Mutating a minibinder against an HxlR family regulator

The target, an HxlR family transcriptional regulator from Bacteroidota: MNKDCPVTLEACMGMIRPVRDALDVLSGKWKIPILISLSFGNKRFGQMTRDIPKITDRMLSKELRDLEVNGLVQRRVHDSVPVFVEYSLTEYGHSLDKVIHELRDWGVKHRERYAEPDKVY

The starting binder, 66 residues long: DSLDYLLEGEGDFDIYKYDAALDRAGDYAVKDGISLEIFSKIVKEAKNYKTEKDKMKYIIKKLKEQ

Modelled complex:
């Protein structure tokens, strides 16, 4: 913990709930890939399914609902020709960019601890 | 070729399932040579229905008639 954390064990343990809340928001196989896809620009539904290998329409629909309920993603209808619906990150959704980068950096280091060049699968 | 699969699935047909189906219906329209203006008109006409499922039923019906 850095110098900005509470100095007592009791106060530090009080920080568990916010960490769990963040993990609950990002939980599952698909939320982070969806957030990454949308960080590169606004997308129609089908564009996200093309960005994210193996996600199904059903999975993406469920995840978009959860992400919109949490205020991370927003839906916009365009009355153009053709009519289309577009998804984007909210400002709040973009605030997760740094969190995702830190998780990636840690995960890279973690994978290096288990790198075994002679393993074959 | 059949668009009926767009209505399949468990649970309520909500706005997110509608968005998924709409994007696939748009892809179908392009592949089948239906003009984007005709597709857009059909989608706007579908607004006359109350539920997302009924809107998509209308869209599928009209696309098949093309």
């Amino acid at each position: 913990m850095n110098k900005d954390c509470p100095v007592t064990l009791e106060a530090c343990m009080g920080m568990i709930r916010p960490v769990r809340d963040a993990l609950d928001v990002l939980s599952g196989k698909w939320k982070i890939p969806i957030l990454i896809s949308l960080s590169f620009g606004n997308k129609r539904f089908g564009q996200m399914t093309r960005d994210i290998p193996k996600i199904t329409d059903r999975m993406l629909s469920k995840e978009l609902r959860d992400l919109e309920v949490n205020g991370l993603v927003q839906r916009r209808v365009h009355d153009s020709v053709p009519v289309f619906v577009e998804y984007s990150l909210t400002e709040y959704g973009h605030s997760l960019d740094k969190v995702i980068h830190e998780l990636r950096d840690w995960g890279v280091k973690h994978r290096e601890r288990y790198a075994e060049p002679d393993k074959v699968y | 070729d059949s668009l009926d699969y767009l209505l399949e699935g468990e649970g309520d047909f909500d706005i997110y399932k509608y968005d998924a189906a709409l994007d696939r219906a748009g892809d179908y329209a392009v592949k089948d040579g239906i003009s984007l203006e005709i597709f857009s008109k059909i989608v706007k006409e579908a607004k006359n229905y109350k539920t997302e499922k009924d809107k998509m039923k209308y869209i599928i019906k009209k696309l098949k008639e093309q």

The site has a helical face, where target Phe45 and Leu64 sit among charged residues such as Asp57, Arg58, Arg65 and Glu68. Beside it are strands carrying target Arg75, Val85 and Tyr87, and a loop with the nonpolar run Val81, Pro82 and Val83. The binder lays helix 2 across the helical face and strands, and helix 3 against that loop.

All structures and outcomes here are computed by a prediction model rather than measured, so real binding may differ. Each design mutates the incumbent, meaning the best binder so far.

1. The variant with aspartate in place of Gly9 and methionine in place of Lys17 is predicted to bind the target far better. Lys17, on helix 2, holds a positive charge near target Arg58, whereas methionine lies against target Asp57, Arg58 and Ser61. In the binder's loop, Asp9 forms a salt bridge to the same arginine, which glycine only grazes. Binder Asp12 and Asp14 also gain hydrogen bonds to target Arg58 and Ser61, respectively. Trading repulsion for attraction probably helps, though the credit cannot be divided. Both mutations are carried forward.

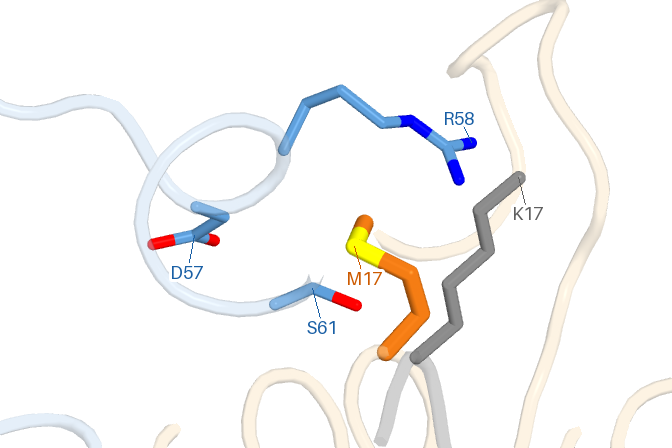
Methionine (orange) in place of Lys17 (gray), with target Asp57, Arg58 and Ser61 in blue. Throughout, dashed lines are the polar contacts of just the one model drawn; the text follows the consensus of the predictions, so the two can differ.

2. With arginine in place of Asp23, affinity is expected to decrease sharply. This helix 2 aspartate pairs with target Arg44 and hydrogen bonds to the backbone of target Gly46. The variant cannot be placed reliably, so its contacts are unknown, but arginine would presumably lose both interactions and face a like charge.

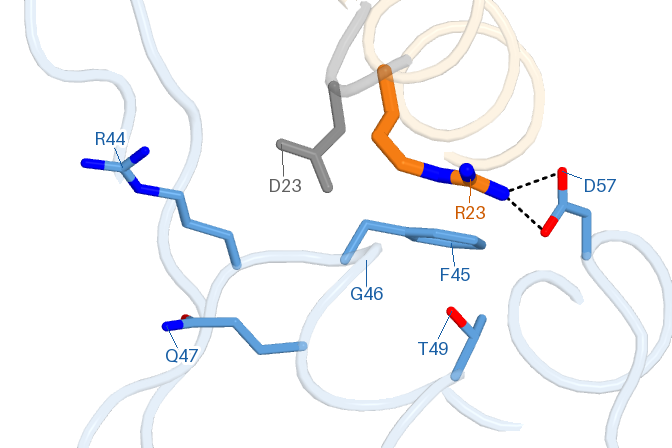
Arginine in place of Asp23, with target residues including Arg44, Phe45 and Gly46.

3. For leucine in place of Tyr16 and glutamate in place of Ser40, predicted affinity is far down. Tyr16, on helix 2, nestles among target Ser61, Leu64, Arg65 and Tyr87 and hydrogen bonds to Glu68. Ser40, on helix 3, touches target Val81 and bonds to the backbone of Val83. No trustworthy arrangement emerges for the variant. Leucine lacks the ring and hydroxyl, and glutamate may be too long, so either could be responsible.

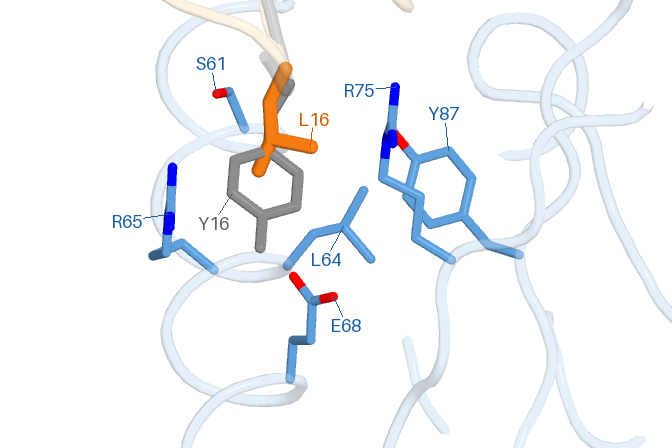
Leucine in place of Tyr16, with target residues including Leu64, Arg65, Glu68 and Tyr87.

4. The variant with glutamate in place of Met17 is predicted to bind far worse. Methionine covers target Asp57, Arg58 and Ser61, while glutamate only brushes the last two, and the hydrogen bonds from binder Asp12 and Asp14 disappear. An acid might seem a natural partner for Arg58, but Asp57 is next door. This mixed patch seems to suit a neutral, flexible side chain.

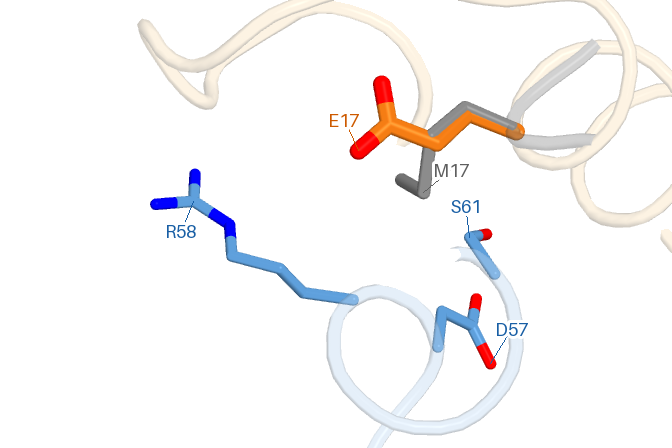
Glutamate in place of Met17, beside target Asp57, Arg58 and Ser61.

5. With leucine in place of Gly26, affinity is expected to increase. Glycine at this helix 2 position has no lasting contact, but leucine reaches target Pro82, and binder Phe39 now meets that proline too. Covering a nonpolar ring is a plausible benefit, as is replacing glycine with a better helix former. This design becomes the incumbent.

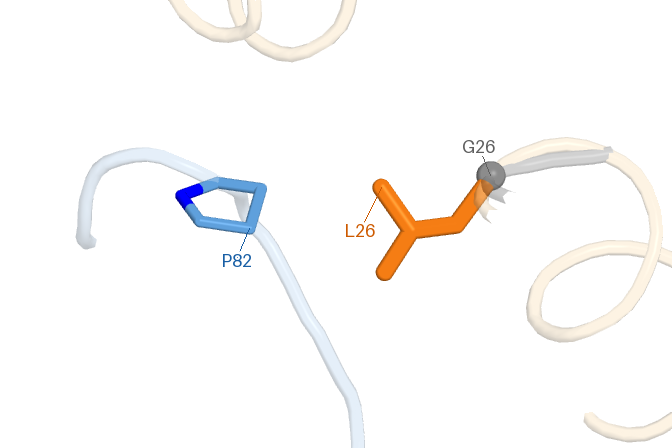
Leucine in place of Gly26, beside target Pro82.

6. For aspartate in place of Ile15 and isoleucine in place of Leu26, predicted affinity is steeply down. On helix 2, Ile15 rests against target Arg75, and aspartate exchanges that for a salt bridge to target Arg65. Ile26 keeps target Pro82 and adds Phe84, while binder Glu37 leaves target Val81. The new contacts apparently fail to repay the lost packing, but this pair cannot show which mutation costs more.

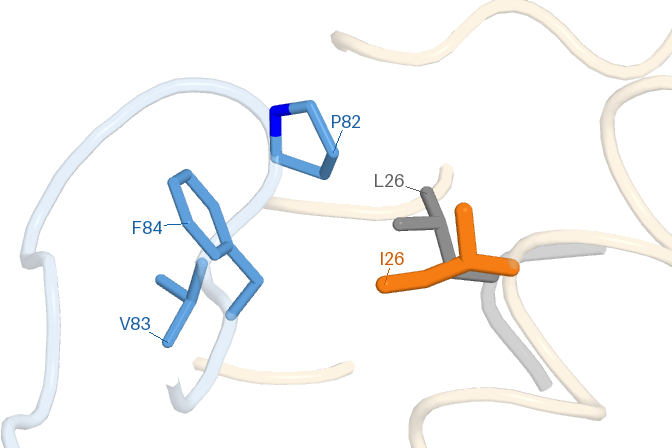
Isoleucine in place of Leu26, with target Pro82, Val83 and Phe84.

7. The variant with glutamate in place of Asp19 is modelled as binding far worse. Either acid on helix 2 pairs with target Arg75 and hydrogen bonds to Tyr87, but glutamate gives up packing against target Phe45 and Tyr87. Binder Asp14, Tyr16 and Phe39 also lose contacts, while Asp23, Arg24 and Asp27 gain some. The extra methylene seems to shift the whole interface, so keeping the charge is not enough.

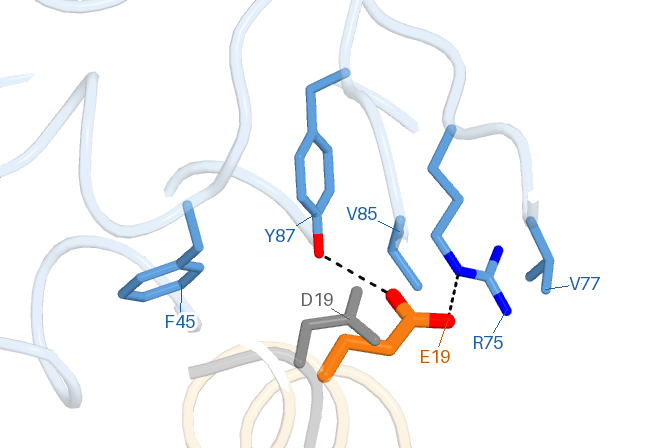
Glutamate in place of Asp19, with target residues including Phe45, Arg75, Val85 and Tyr87.

8. With tryptophan in place of Phe39, affinity is expected to rise. Both rings reach from helix 3 to target Pro82, but tryptophan adds a hydrogen bond to the backbone of target Val83. Its indole NH, a donor that phenylalanine lacks, likely explains the gain, even though binder Leu26 eases away from Pro82. Trp39 joins Asp9, Met17 and Leu26 in the incumbent.

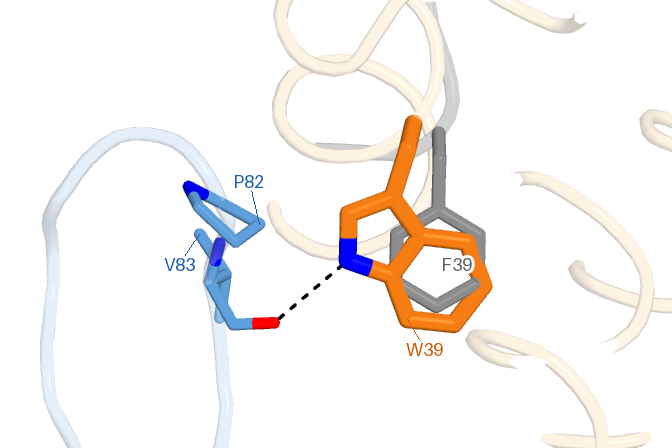
Tryptophan in place of Phe39, beside target Pro82 and Val83.

9. For glutamate in place of Asp12, predicted affinity is essentially flat. This loop residue hydrogen bonds to target Arg58 through its backbone both before and after, which is probably why side chain length matters little. The incumbent keeps Asp12.

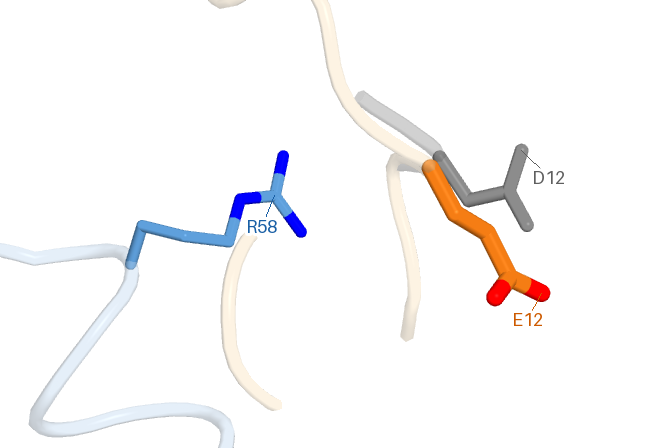
Glutamate in place of Asp12, beside target Arg58.

10. The variant with alanine in place of Leu36 is predicted to bind about as well. Leucine on helix 3 touches target Pro82, and alanine meets both Pro82 and Val81. Binder Asp19 gains packing against target Arg75, while binder Lys44 loses target Val83. Leucine's bulk appears dispensable, but the incumbent stays.

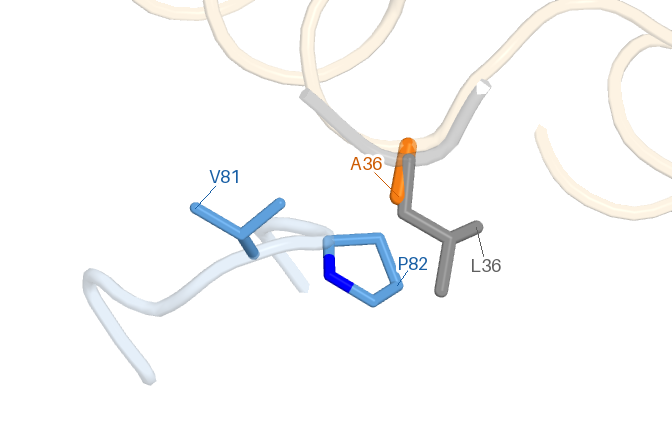
Alanine in place of Leu36, beside target Val81 and Pro82.

11. With tryptophan in place of Tyr16 and leucine in place of Ala20, affinity is expected to fall a long way. Tryptophan keeps the hydrogen bond to target Glu68 but loses Ser61. Leucine, like alanine, contacts target Phe45 and Asp57. Despite some gains elsewhere, binder Met17 comes off target Asp57 and Ser61, suggesting that added bulk props this part of helix 2 away from the surface.

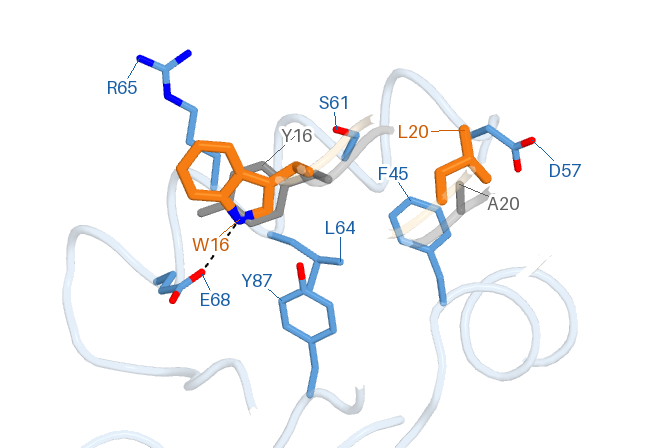
Tryptophan in place of Tyr16 and leucine in place of Ala20, with target residues including Phe45, Asp57, Ser61 and Glu68.

12. For tryptophan in place of Asp23, computed affinity is far down. The ring lies against target Arg44 and Gly46, but the aspartate's salt bridge and backbone hydrogen bond are gone. Together with design 2, this suggests that the spot calls for a small acid whose polar interactions packing cannot replace.

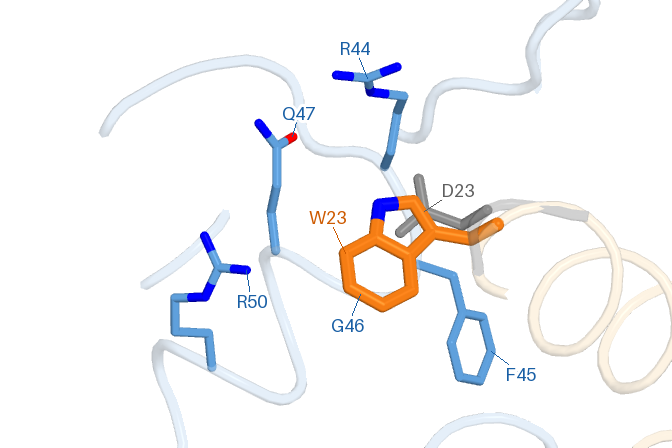
Tryptophan in place of Asp23, with target residues including Arg44, Phe45 and Gly46.

13. The variant with phenylalanine in place of Leu36 is predicted to bind much like the incumbent. It keeps target Pro82 and adds Val81, while binder Lys44 loses target Val83, just as with alanine. The position seems to accept nonpolar side chains of quite different sizes, and Leu36 stays.

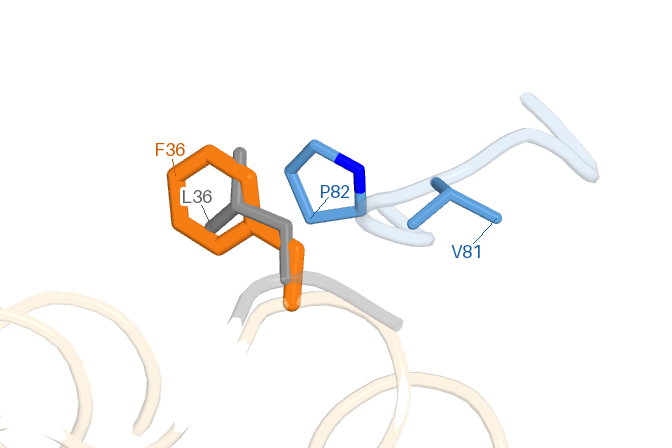
Phenylalanine in place of Leu36, beside target Val81 and Pro82.

14. With phenylalanine in place of Ile15 and alanine in place of Met17, affinity is expected to drop greatly. Phenylalanine preserves the contact with target Arg75, but alanine loses target Asp57 and Arg58 and scarcely reaches Ser61. Gains elsewhere, including a salt bridge from binder Glu10 to target Arg58, do not compensate. Lost methionine packing would fit design 4, although Phe15 may contribute.

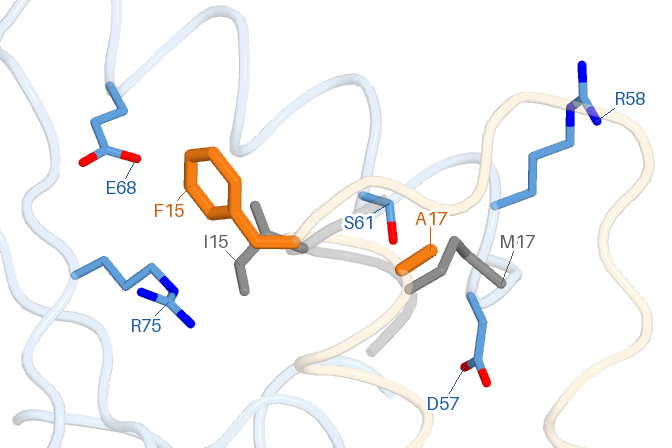
Alanine in place of Met17 and phenylalanine in place of Ile15, with target residues including Asp57, Arg58, Ser61 and Arg75.

15. For glutamate in place of Tyr16 and proline in place of Arg24, predicted affinity is sharply down. The incumbent uses Tyr16 for broad aromatic packing and Arg24 for a salt bridge to target Asp57, while the variant's placement is too uncertain to read contacts from. Glutamate could repel target Glu68, and proline could distort helix 2.

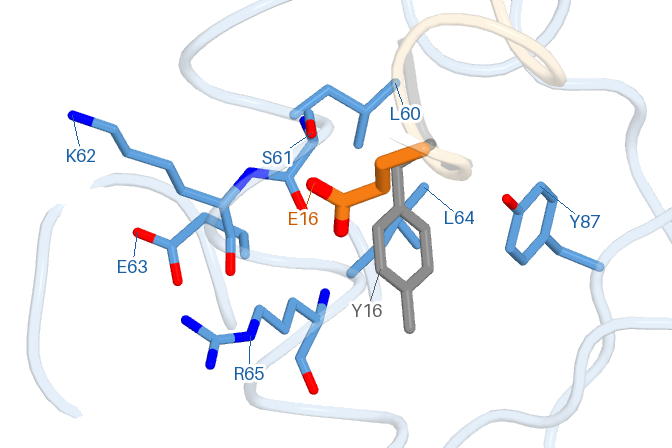
Glutamate in place of Tyr16, laid onto the earlier design's pose, with target residues including Ser61, Leu64, Arg65 and Tyr87.

16. The variant with isoleucine in place of Leu26, this time alone, is predicted to bind far worse. In the incumbent, leucine only skims target Pro82, Val83 and Phe84. Isoleucine settles against Phe84, and although new contacts form elsewhere, binder Ala20, Leu36 and Glu37 lose target Asp57, Pro82 and Val81, respectively. Branching next to the backbone may suit the helix poorly and change how the binder sits, so even a lightly contacting residue can matter.

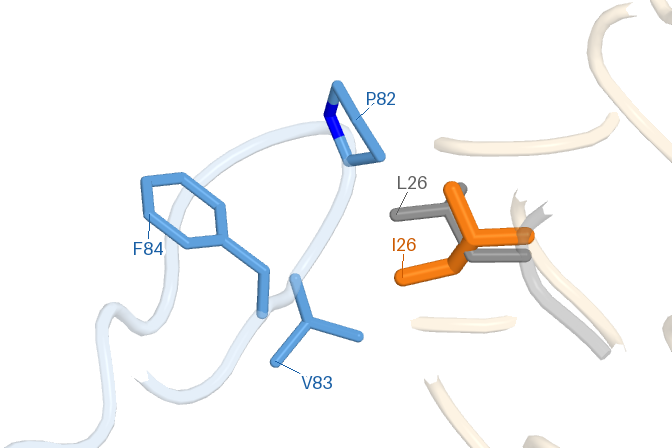
Isoleucine in place of Leu26, beside target Pro82, Val83 and Phe84.

17. With glutamate in place of Ile15 and leucine in place of Ala20, affinity is expected to decrease steeply. Glutamate abandons the packing against target Arg75 and brings its charge close to target Glu68. Leu20 retains target Phe45 and Asp57, but binder Met17 again loses target Asp57 and Ser61. The echo of design 11 points to crowding by leucine, though neither design isolates it.

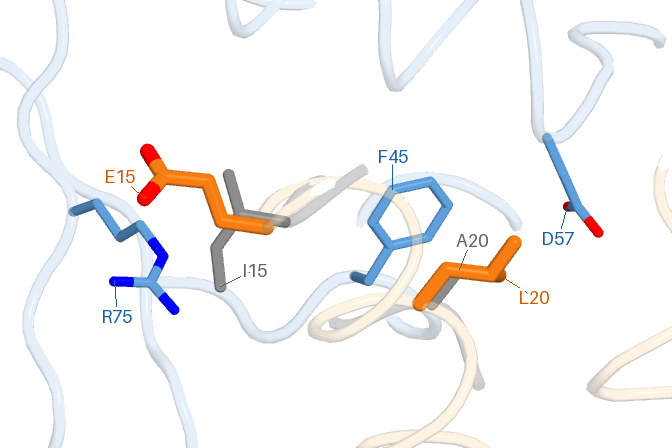
Leucine in place of Ala20 and glutamate in place of Ile15, with target Phe45, Asp57 and Arg75.

18. For glutamate in place of both Gly11 and Asp12, predicted affinity is about level. Gly11 hardly reaches target Arg58, whereas Glu11 lies along it and forms a salt bridge, and Glu12 keeps the backbone hydrogen bond. Binder Asp9 already pairs with that arginine, so another acid in the loop may add little. Neither mutation is kept.

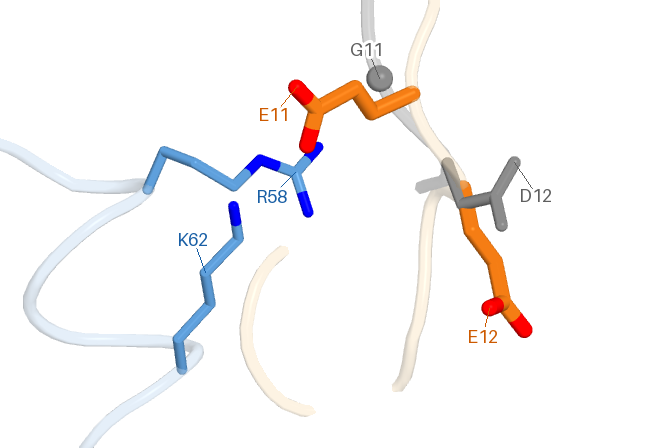
Glutamate in place of Gly11 and Asp12, with target Arg58 and Lys62.

The best overall is design 8, which carries Asp9, Met17, Leu26 and Trp39. Its interface is modelled with confidence, and it is predicted to bind far better than the starting binder.

Its sequence: DSLDYLLEDEGDFDIYMYDAALDRALDYAVKDGISLEIWSKIVKEAKNYKTEKDKMKYIIKKLKEQ

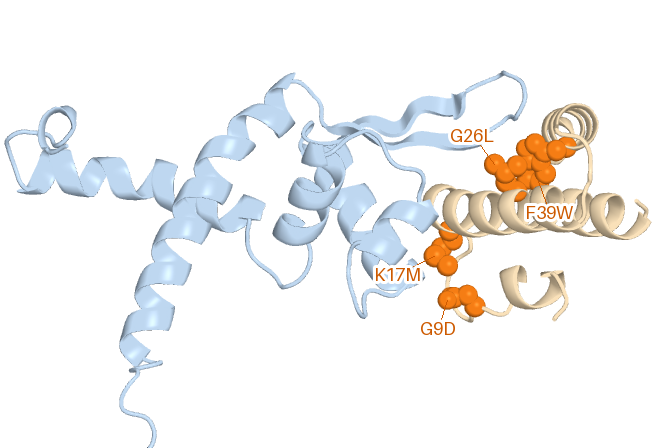
The final complex, with the target pale blue, the binder pale orange and the side chains that differ from the start as orange spheres.

Against this target, the predictions favor a closely fitted helix 2. That means nonpolar Ile15 against target Arg75, Tyr16 supplying a ring and a hydrogen bond to target Glu68, neutral Met17 across target Asp57 and Arg58, and probably a small residue at binder position 20. Short acids at binder positions 19 and 23 meet target Arg75 and Arg44, and binder Arg24 meets target Asp57. The evidence for positions 15, 16, 20 and 24 is less direct, since they change only in pairs.

Around the target's Pro82 loop, the predictions favor leucine at binder position 26 and tryptophan at 39, with Ser40 retained to bond to the target backbone. An acid near target Arg58, as binder Asp9 provides, fits the best design, though adding another brings no clear gain. Binder position 12 accepts either acid, and 36 accepts small or large nonpolar groups. The changes they disfavor are a charge at 17, a longer acid at 19, a bulky or basic residue at 23 and isoleucine at 26, and more tentatively acids at 15 or 16, bulk at 20 and proline within helix 2.